Q: The target is a bacterial carboxymuconolactone decarboxylase-like domain-containing protein.

Target sequence: MDQKLHDQGLANRKEVLGAEYVERSLSQADDFNQELQEVLNEYCWGKIWSGNGLDRKQRSILNLGMLAALGRSHEFKLHFRGALNNGVSIEELKDVLLQITGYCGFPAGVESFRLAREVLNEVNGE

Starting minibinder: GPSAEELEAMTQEELIALMMSKQPKEQPTNFVLQDKSGNPTLVVRVKASGEVEQELTPEQKENFMEIMRKKLARQ

Predicted structure:
């Protein structure tokens, strides 16, 4: 394990997804999934998210499209919140959802709009 | 904690300061403004410094302050 890359990845992960959420996820790790968490922090969050070709806002937008196409509702909501953390505006998010609708199909688009509304409602703690 | 009357009298800066004293954050905090129908209109981001990233109209400022008052009253 590259400890420096792992530690940078953990920092990136917390900044994108929220420190409280990430800390809770890591506290629930056990011997069965500990190695997965290390790989996520080192390679996904460290190597990939530290890349120079896309910034965090662009990466969050890209992830929303991929997760909607895969039908990964939990991860879509997680990264929708991440997009807000990375400064994606309401106008930009609506265009992302419409792009998903056009390229992934209307059922995926409608679902993506529903999930987005859930996250936006949750942000204020309602 | 402050009463509803005390929260109502606070300025935007005072509300932000109170929120940050109760839950210090290292990253921006998001607030979602809504119209009367509940539709999202703007994401207001408050930096860890307390700086509001957006320039708000008077109507948006009042909406933002009301959201903060509600969050603070729930604590």
């Amino acid at each position: 394990m590259d400890q420096k890359l792992h530690d940078q990845g953990l920092a990136n992960r917390k900044e994108v997804l929220g420190a409280e959420y990430v800390e809770r996820s890591l506290s629930q790790a056990d011997d069965f999934n500990q190695e997965l968490q290390e790989v996520l922090n080192e390679y996904c969050w460290g190597k990939i998210w530290s890349g120079n070709g896309l910034d965090r806002k662009q990466r969050s937008i890209l992830n929303l499209g991929m997760l909607a196409a895969l039908g990964r509702s939990h991860e879509f909501k997680l990264h929708f919140r991440g997009a807000l953390n990375n400064g994606v505006s309401i106008e930009e998010l609506k265009d992302v959802l419409l792009q998903i609708t056009g390229y992934c199909g209307f059922p995926a688009g409608v679902e993506s709009f529903r999930l987005a509304r859930e996250v936006l409602n949750e942000v204020n703690g309602e | 904690g402050p009463s509803a009357e005390e929260l109502e009298a606070m300025t935007q800066e005072e509300l932000i300061a109170l929120m940050m004293s109760k839950q210090p954050k290292e990253q921006p905090t998001n607030f979602v403004l809504q119209d009367k129908s509940g539709n999202p209109t703007l994401v207001v981001r408050v930096k860890a410094s307390g700086e509001v990233e957006q320039e708000l109209t008077p109507e948006q400022k009042e909406n933002f302050m009301e959201i903060m008052r509600k969050k603070l009253a729930r604590q």

A: All structures and binding effects here come from prediction, so they are presumably reasonable guesses rather than measurements.

Q: Binder Q27 rests against target E15, while binder E66 has no lasting contact. Could Q27K+E66R give a tighter hold?

A: No, the predicted hold is looser, so the starting design remains the incumbent. K27 shifts to target G18. Binder N39 gains a hydrogen bond to target R117, but binder R74 loses one to the target's N124 backbone. Either mutation could be responsible.

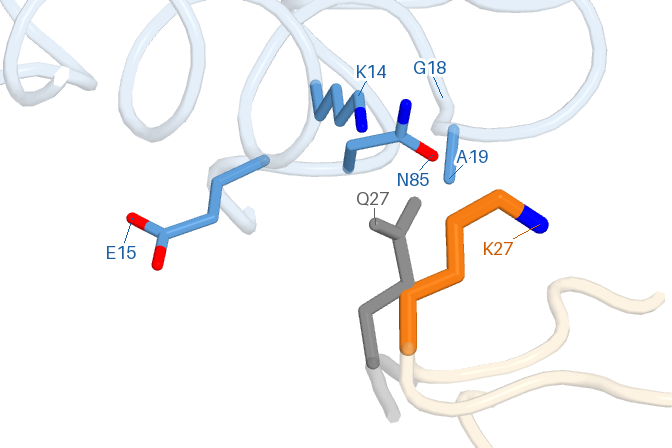
Q27K near target E15 and G18, with the old side chain gray, the new one orange and target residues blue. The close-ups each come from a single predicted structure, whose polar contacts are dashed; the text counts only contacts that most of the models share.

Q: Binder V43, on the second strand, packs against target I90. Does V43M lose or gain affinity?

A: It loses predicted affinity, and the binder cannot be placed reliably. Long, flexible methionine may fit this spot less well than compact valine.

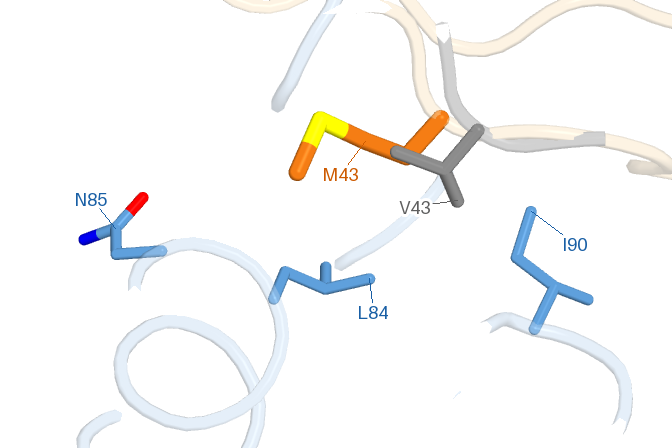
V43M beside target L84, N85 and I90.

Q: Binder V32, on the first strand, lies against target L120 and V123, its backbone hydrogen-bonded to target N124. Binder N39 grazes target R117. Does V32D+N39D tighten or loosen the modelled complex?

A: It loosens it greatly, leaving no trustworthy arrangement. Burying a charge against hydrophobic side chains is a likely cost, though N39D may contribute.

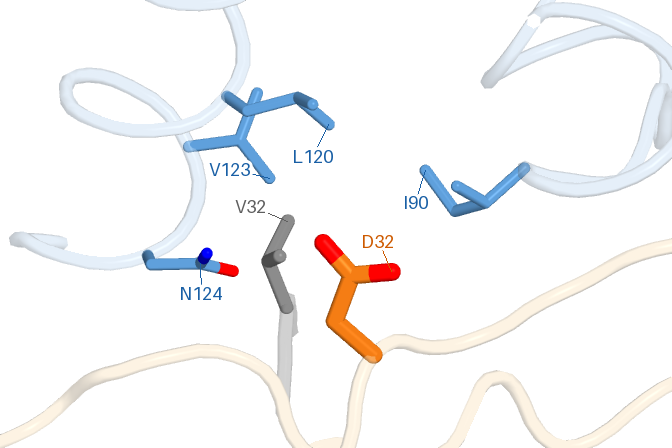
V32D among target I90, L120, V123 and N124.

Q: Binder E14 and K25 make no steady contact. Does E14Q+K25R make the association less stable?

A: No, it becomes more stable in the model, and this variant is the new incumbent. R25 forms a salt bridge with target E20, although binder R74 loses its backbone bond to the target. Arginine's reach plausibly helps, but E14Q is not tested separately.

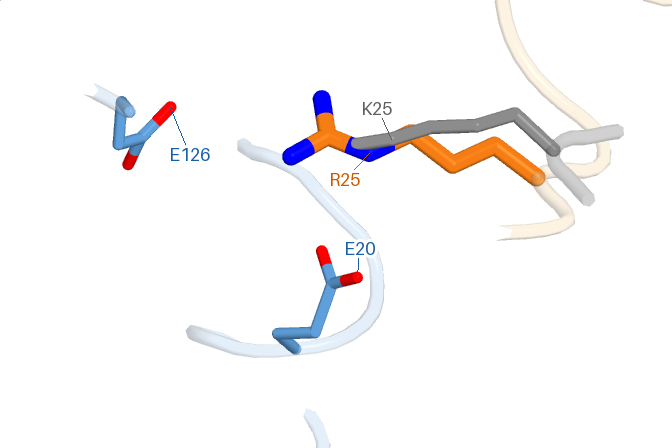
K25R with target E20 and E126.

Q: Binder R25 now holds that bridge, and binder K71 brushes target N124 and E126. Will the target be bound less tightly after R25N+K71D?

A: Yes, far less tightly, by prediction. Neither new residue keeps a contact, and hydrogen bonds gained by binder Q27, G38 and R74 do not compensate. Removing positive charges near target glutamates probably hurts.

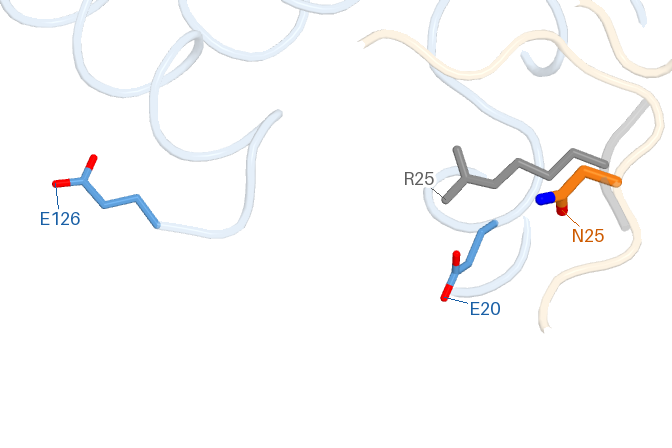
R25N with target E20 and E126.

Q: Binder Q27 now skims target K14 and A19, binder V32 sits on target L120 and V123, and binder T41 and L42 graze target I90. Could Q27I+V32L+T41M+L42I tighten the hold?

A: No, the computed hold is looser. I27 packs against target E15, L32 keeps valine's contacts, and M41 and I42 remain marginal. The contacts do not explain the loss.

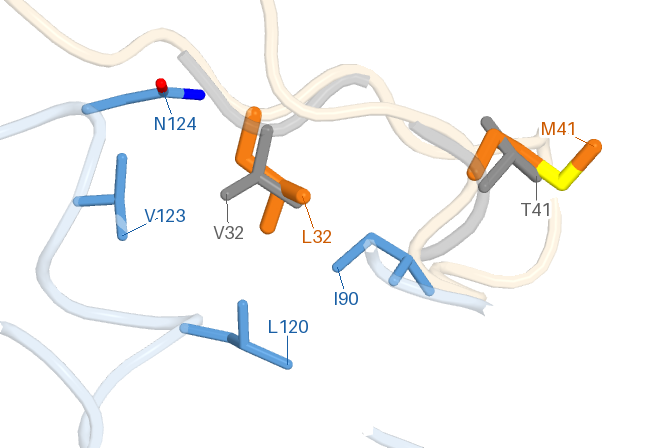
V32L+T41M with target I90, L120, V123 and N124.

Q: Binder P28 has no steady partner, and binder L42 only grazes target I90. Does P28I+L42M lose or gain affinity against the incumbent?

A: It gains predicted affinity and is carried forward. I28 only brushes target N85, and M42 target I90. However, binder R25 now bridges to target E23, and binder E26 engages target G18 and A19. Replacing the rigid proline may let the neighbouring loop settle, though L42M could also matter.

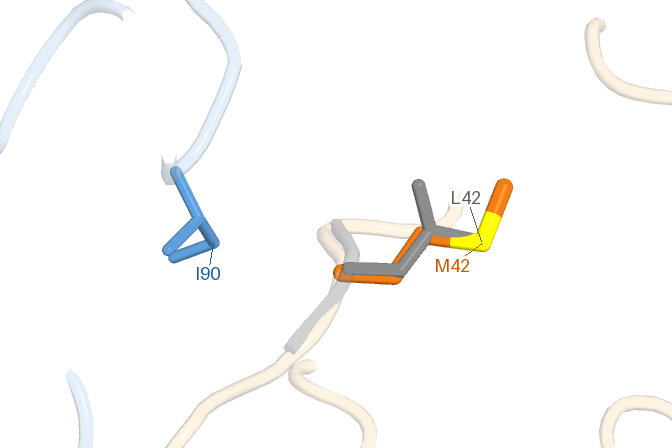
L42M beside target I90.

Q: Binder E26 nestles against target G18 and A19 and hydrogen-bonds to the target backbone at A19 and E20. Binder R74 lightly touches target N124 and G125. Does E26Y+R74L tighten or loosen the modelled complex?

A: It loosens it greatly. Y26 rests on target A19 and hydrogen-bonds to target E23, but the backbone bonds vanish, as does binder R25's salt bridge. L74 has no lasting contact. Disruption of the loop's polar network is one likely cause.

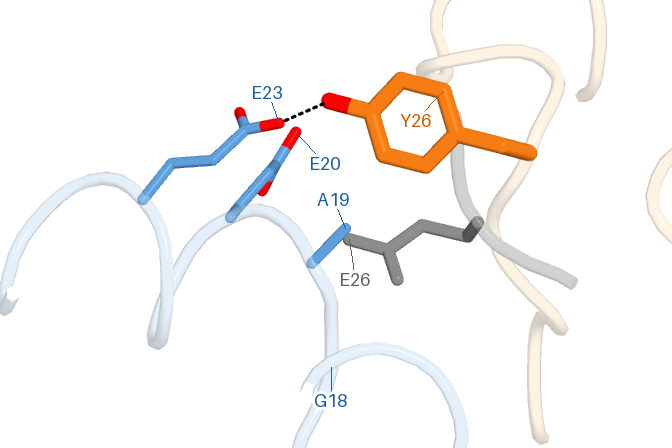
E26Y with target G18, A19, E20 and E23.

Q: Binder V32 still sits on target L120 and V123. Does V32Y make the association less stable?

A: Yes, much less stable in the prediction. Y32 keeps target L120, packs against target N124 and hydrogen-bonds to target N121, but leaves target V123. The patch seems to prefer a small hydrophobic side chain over a bulky ring, even one offering an extra bond.

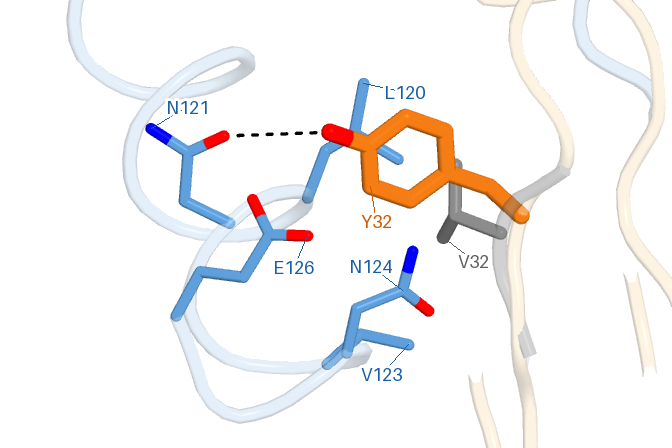
V32Y among target L120, N121, V123 and N124.

Q: Binder V43 contacts target I90, while binder K71 now lies along target N124 and hydrogen-bonds to the target's V123 backbone. Will the target be bound less tightly after V43L+K71V?

A: Yes, predicted binding is far weaker. L43 trades target I90 for L84. V71 still touches target N124, but its side chain cannot donate a hydrogen bond. Both changes may cost something.

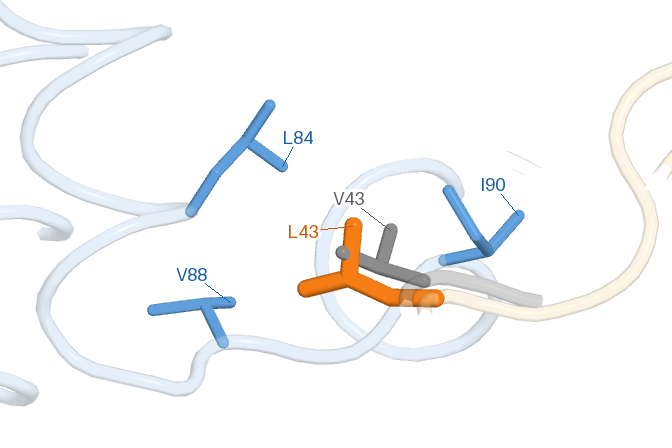
V43L with target L84, V88 and I90.

Q: Binder M19, in the second helix, has no steady target contact. Could M19S give a tighter hold?

A: Yes, the modelled hold is tighter, making this the incumbent. S19 has no target partner either, but binder R74 gains a salt bridge with target E126 while binder I67 eases off target N124. The effect is presumably indirect.

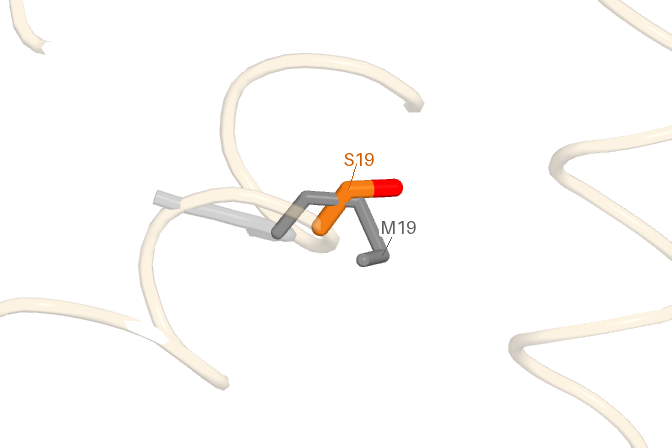
M19S, with no target residue near enough to draw.

Q: Binder I67 now just grazes target N124, and binder K70 has no lasting contact. Does I67T+K70R lose or gain affinity?

A: Neither, as far as the prediction shows, so the incumbent stays. T67 and R70 remain equally peripheral. Binder V32 adds packing against target N124 while binder Q34 loses a hydrogen bond to target E126, perhaps an even trade.

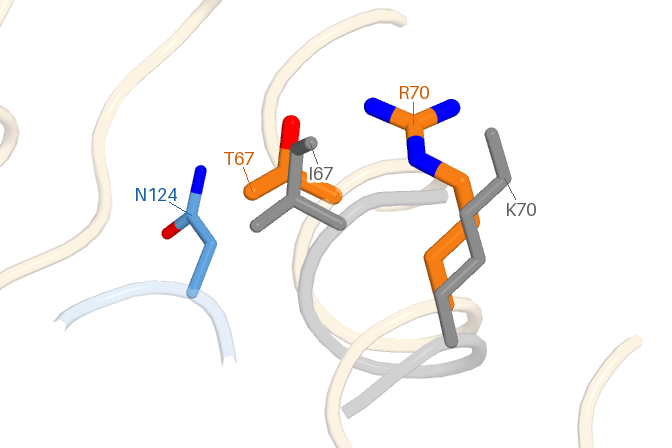
I67T+K70R with target N124.

Q: Binder R25 bridges to target E23 but lies near the positive target K14. Binder Q34 hydrogen-bonds to target E126, binder I67 grazes target N124, and binder A73 has no partner. Does R25K+Q34K+I67T+A73L tighten or loosen the modelled complex?

A: It tightens it, and all four mutations are kept. K25 packs against target E23 and keeps the bridge, without the close approach to target K14. K34 bridges to target E126 and hydrogen-bonds to target N121. T67 and L73 add no contacts. Better charge matching is a plausible reason, though no mutation is isolated.

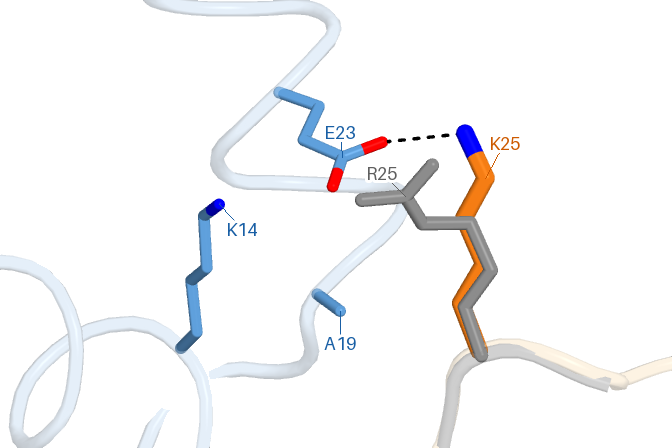
R25K with target K14, A19 and E23.

Q: Binder F31 skims target V123 and N124, and binder T41 target I90. Binder K71 and R74 bond to the target backbone at V123 and N124, with R74 also bridging to target E126. Does F31Y+T41S+K71E+R74Q make the association less stable?

A: Yes, the computed association is far less stable. Y31, S41 and E71 make only glancing contact, Q74 disengages, and binder K25 loses target E23. Stripping positive charge from beside the target's acidic end probably contributes.

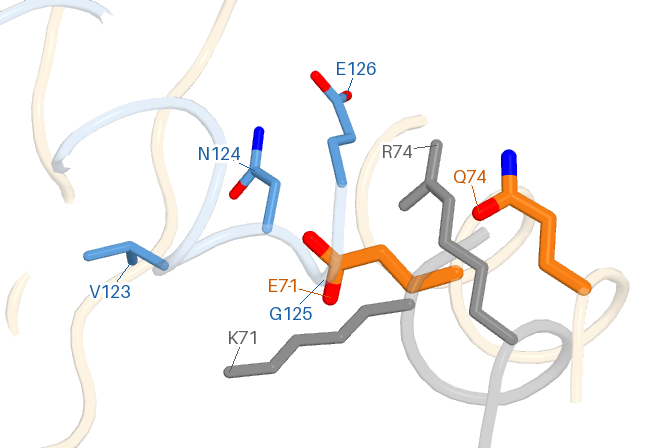
K71E+R74Q with target V123, N124, G125 and E126.

Q: Binder E26 bonds to the target backbone at A19 and E20, despite E20's like charge, and binder F31 skims target V123 and N124. Will the target be bound less tightly after E26S+F31Q?

A: Yes, much less tightly in the model. S26 loses the loop contacts, Q31 stays marginal, and binder R74 loses its bridge to target E126. Glutamate's bonds may outweigh its repulsion, though losing phenylalanine could also unsettle the binder.

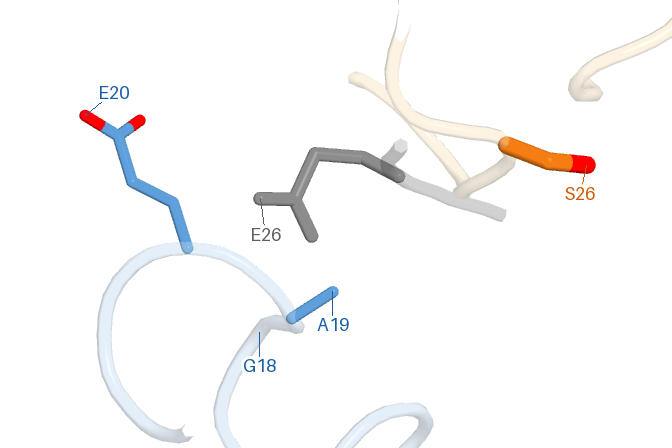
E26S with target G18, A19 and E20.

Q: Binder P58 and M65, in the third helix, have no steady target contact. Could P58D+M65K tighten the hold?

A: No, the expected hold stays similar, and the incumbent stands. Neither new residue engages the target, which probably explains why.

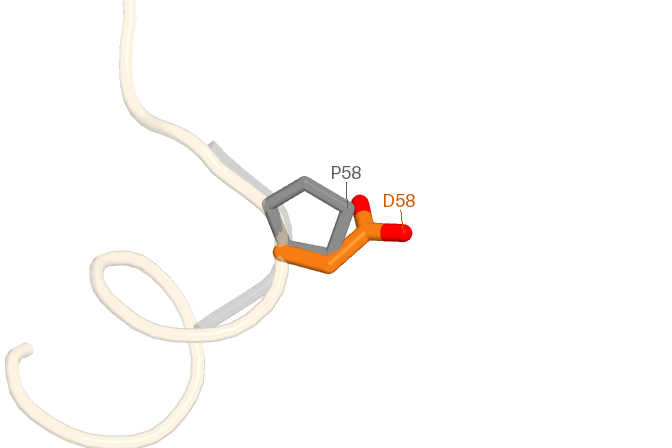
P58D, with no target residue near enough to draw.

Q: Which design is best overall?

A: The incumbent, carrying E14Q+M19S+P28I+Q34K+L42M+I67T+A73L, with position 25 back to lysine. It is predicted to bind far better than the start.

Final sequence: GPSAEELEAMTQEQLIALSMSKQPKEQITNFVLKDKSGNPTMVVRVKASGEVEQELTPEQKENFMETMRKKLLRQ

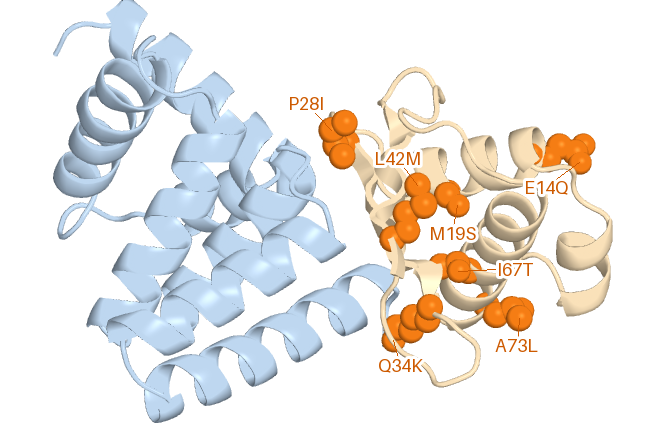
The final complex, with the target pale blue, the binder pale orange and side chains that differ from the start as orange spheres.

Q: What does this target want from a binder?

A: The predictions favor a compact hydrophobic centre, with binder V32 on target L120 and V123, and binder V43 on target I90. Binder N30, P40 and R45 add contacts, though none is varied here.

Around that centre, they favor positive side chains: binder position 25 facing target E20 or E23, binder K34 and R74 facing target E126, and binder K71 reaching the target's V123 backbone. Binder E26 is the acidic exception, bonding to the target backbone at A19 and E20. Most of these preferences are inferred from combined mutations, and M19S suggests that positions off the interface matter too.

The predictions argue against enlarging either valine, putting a charge at binder position 32, giving up binder E26's backbone bonds, or removing the binder's positive charges at 71 and 74.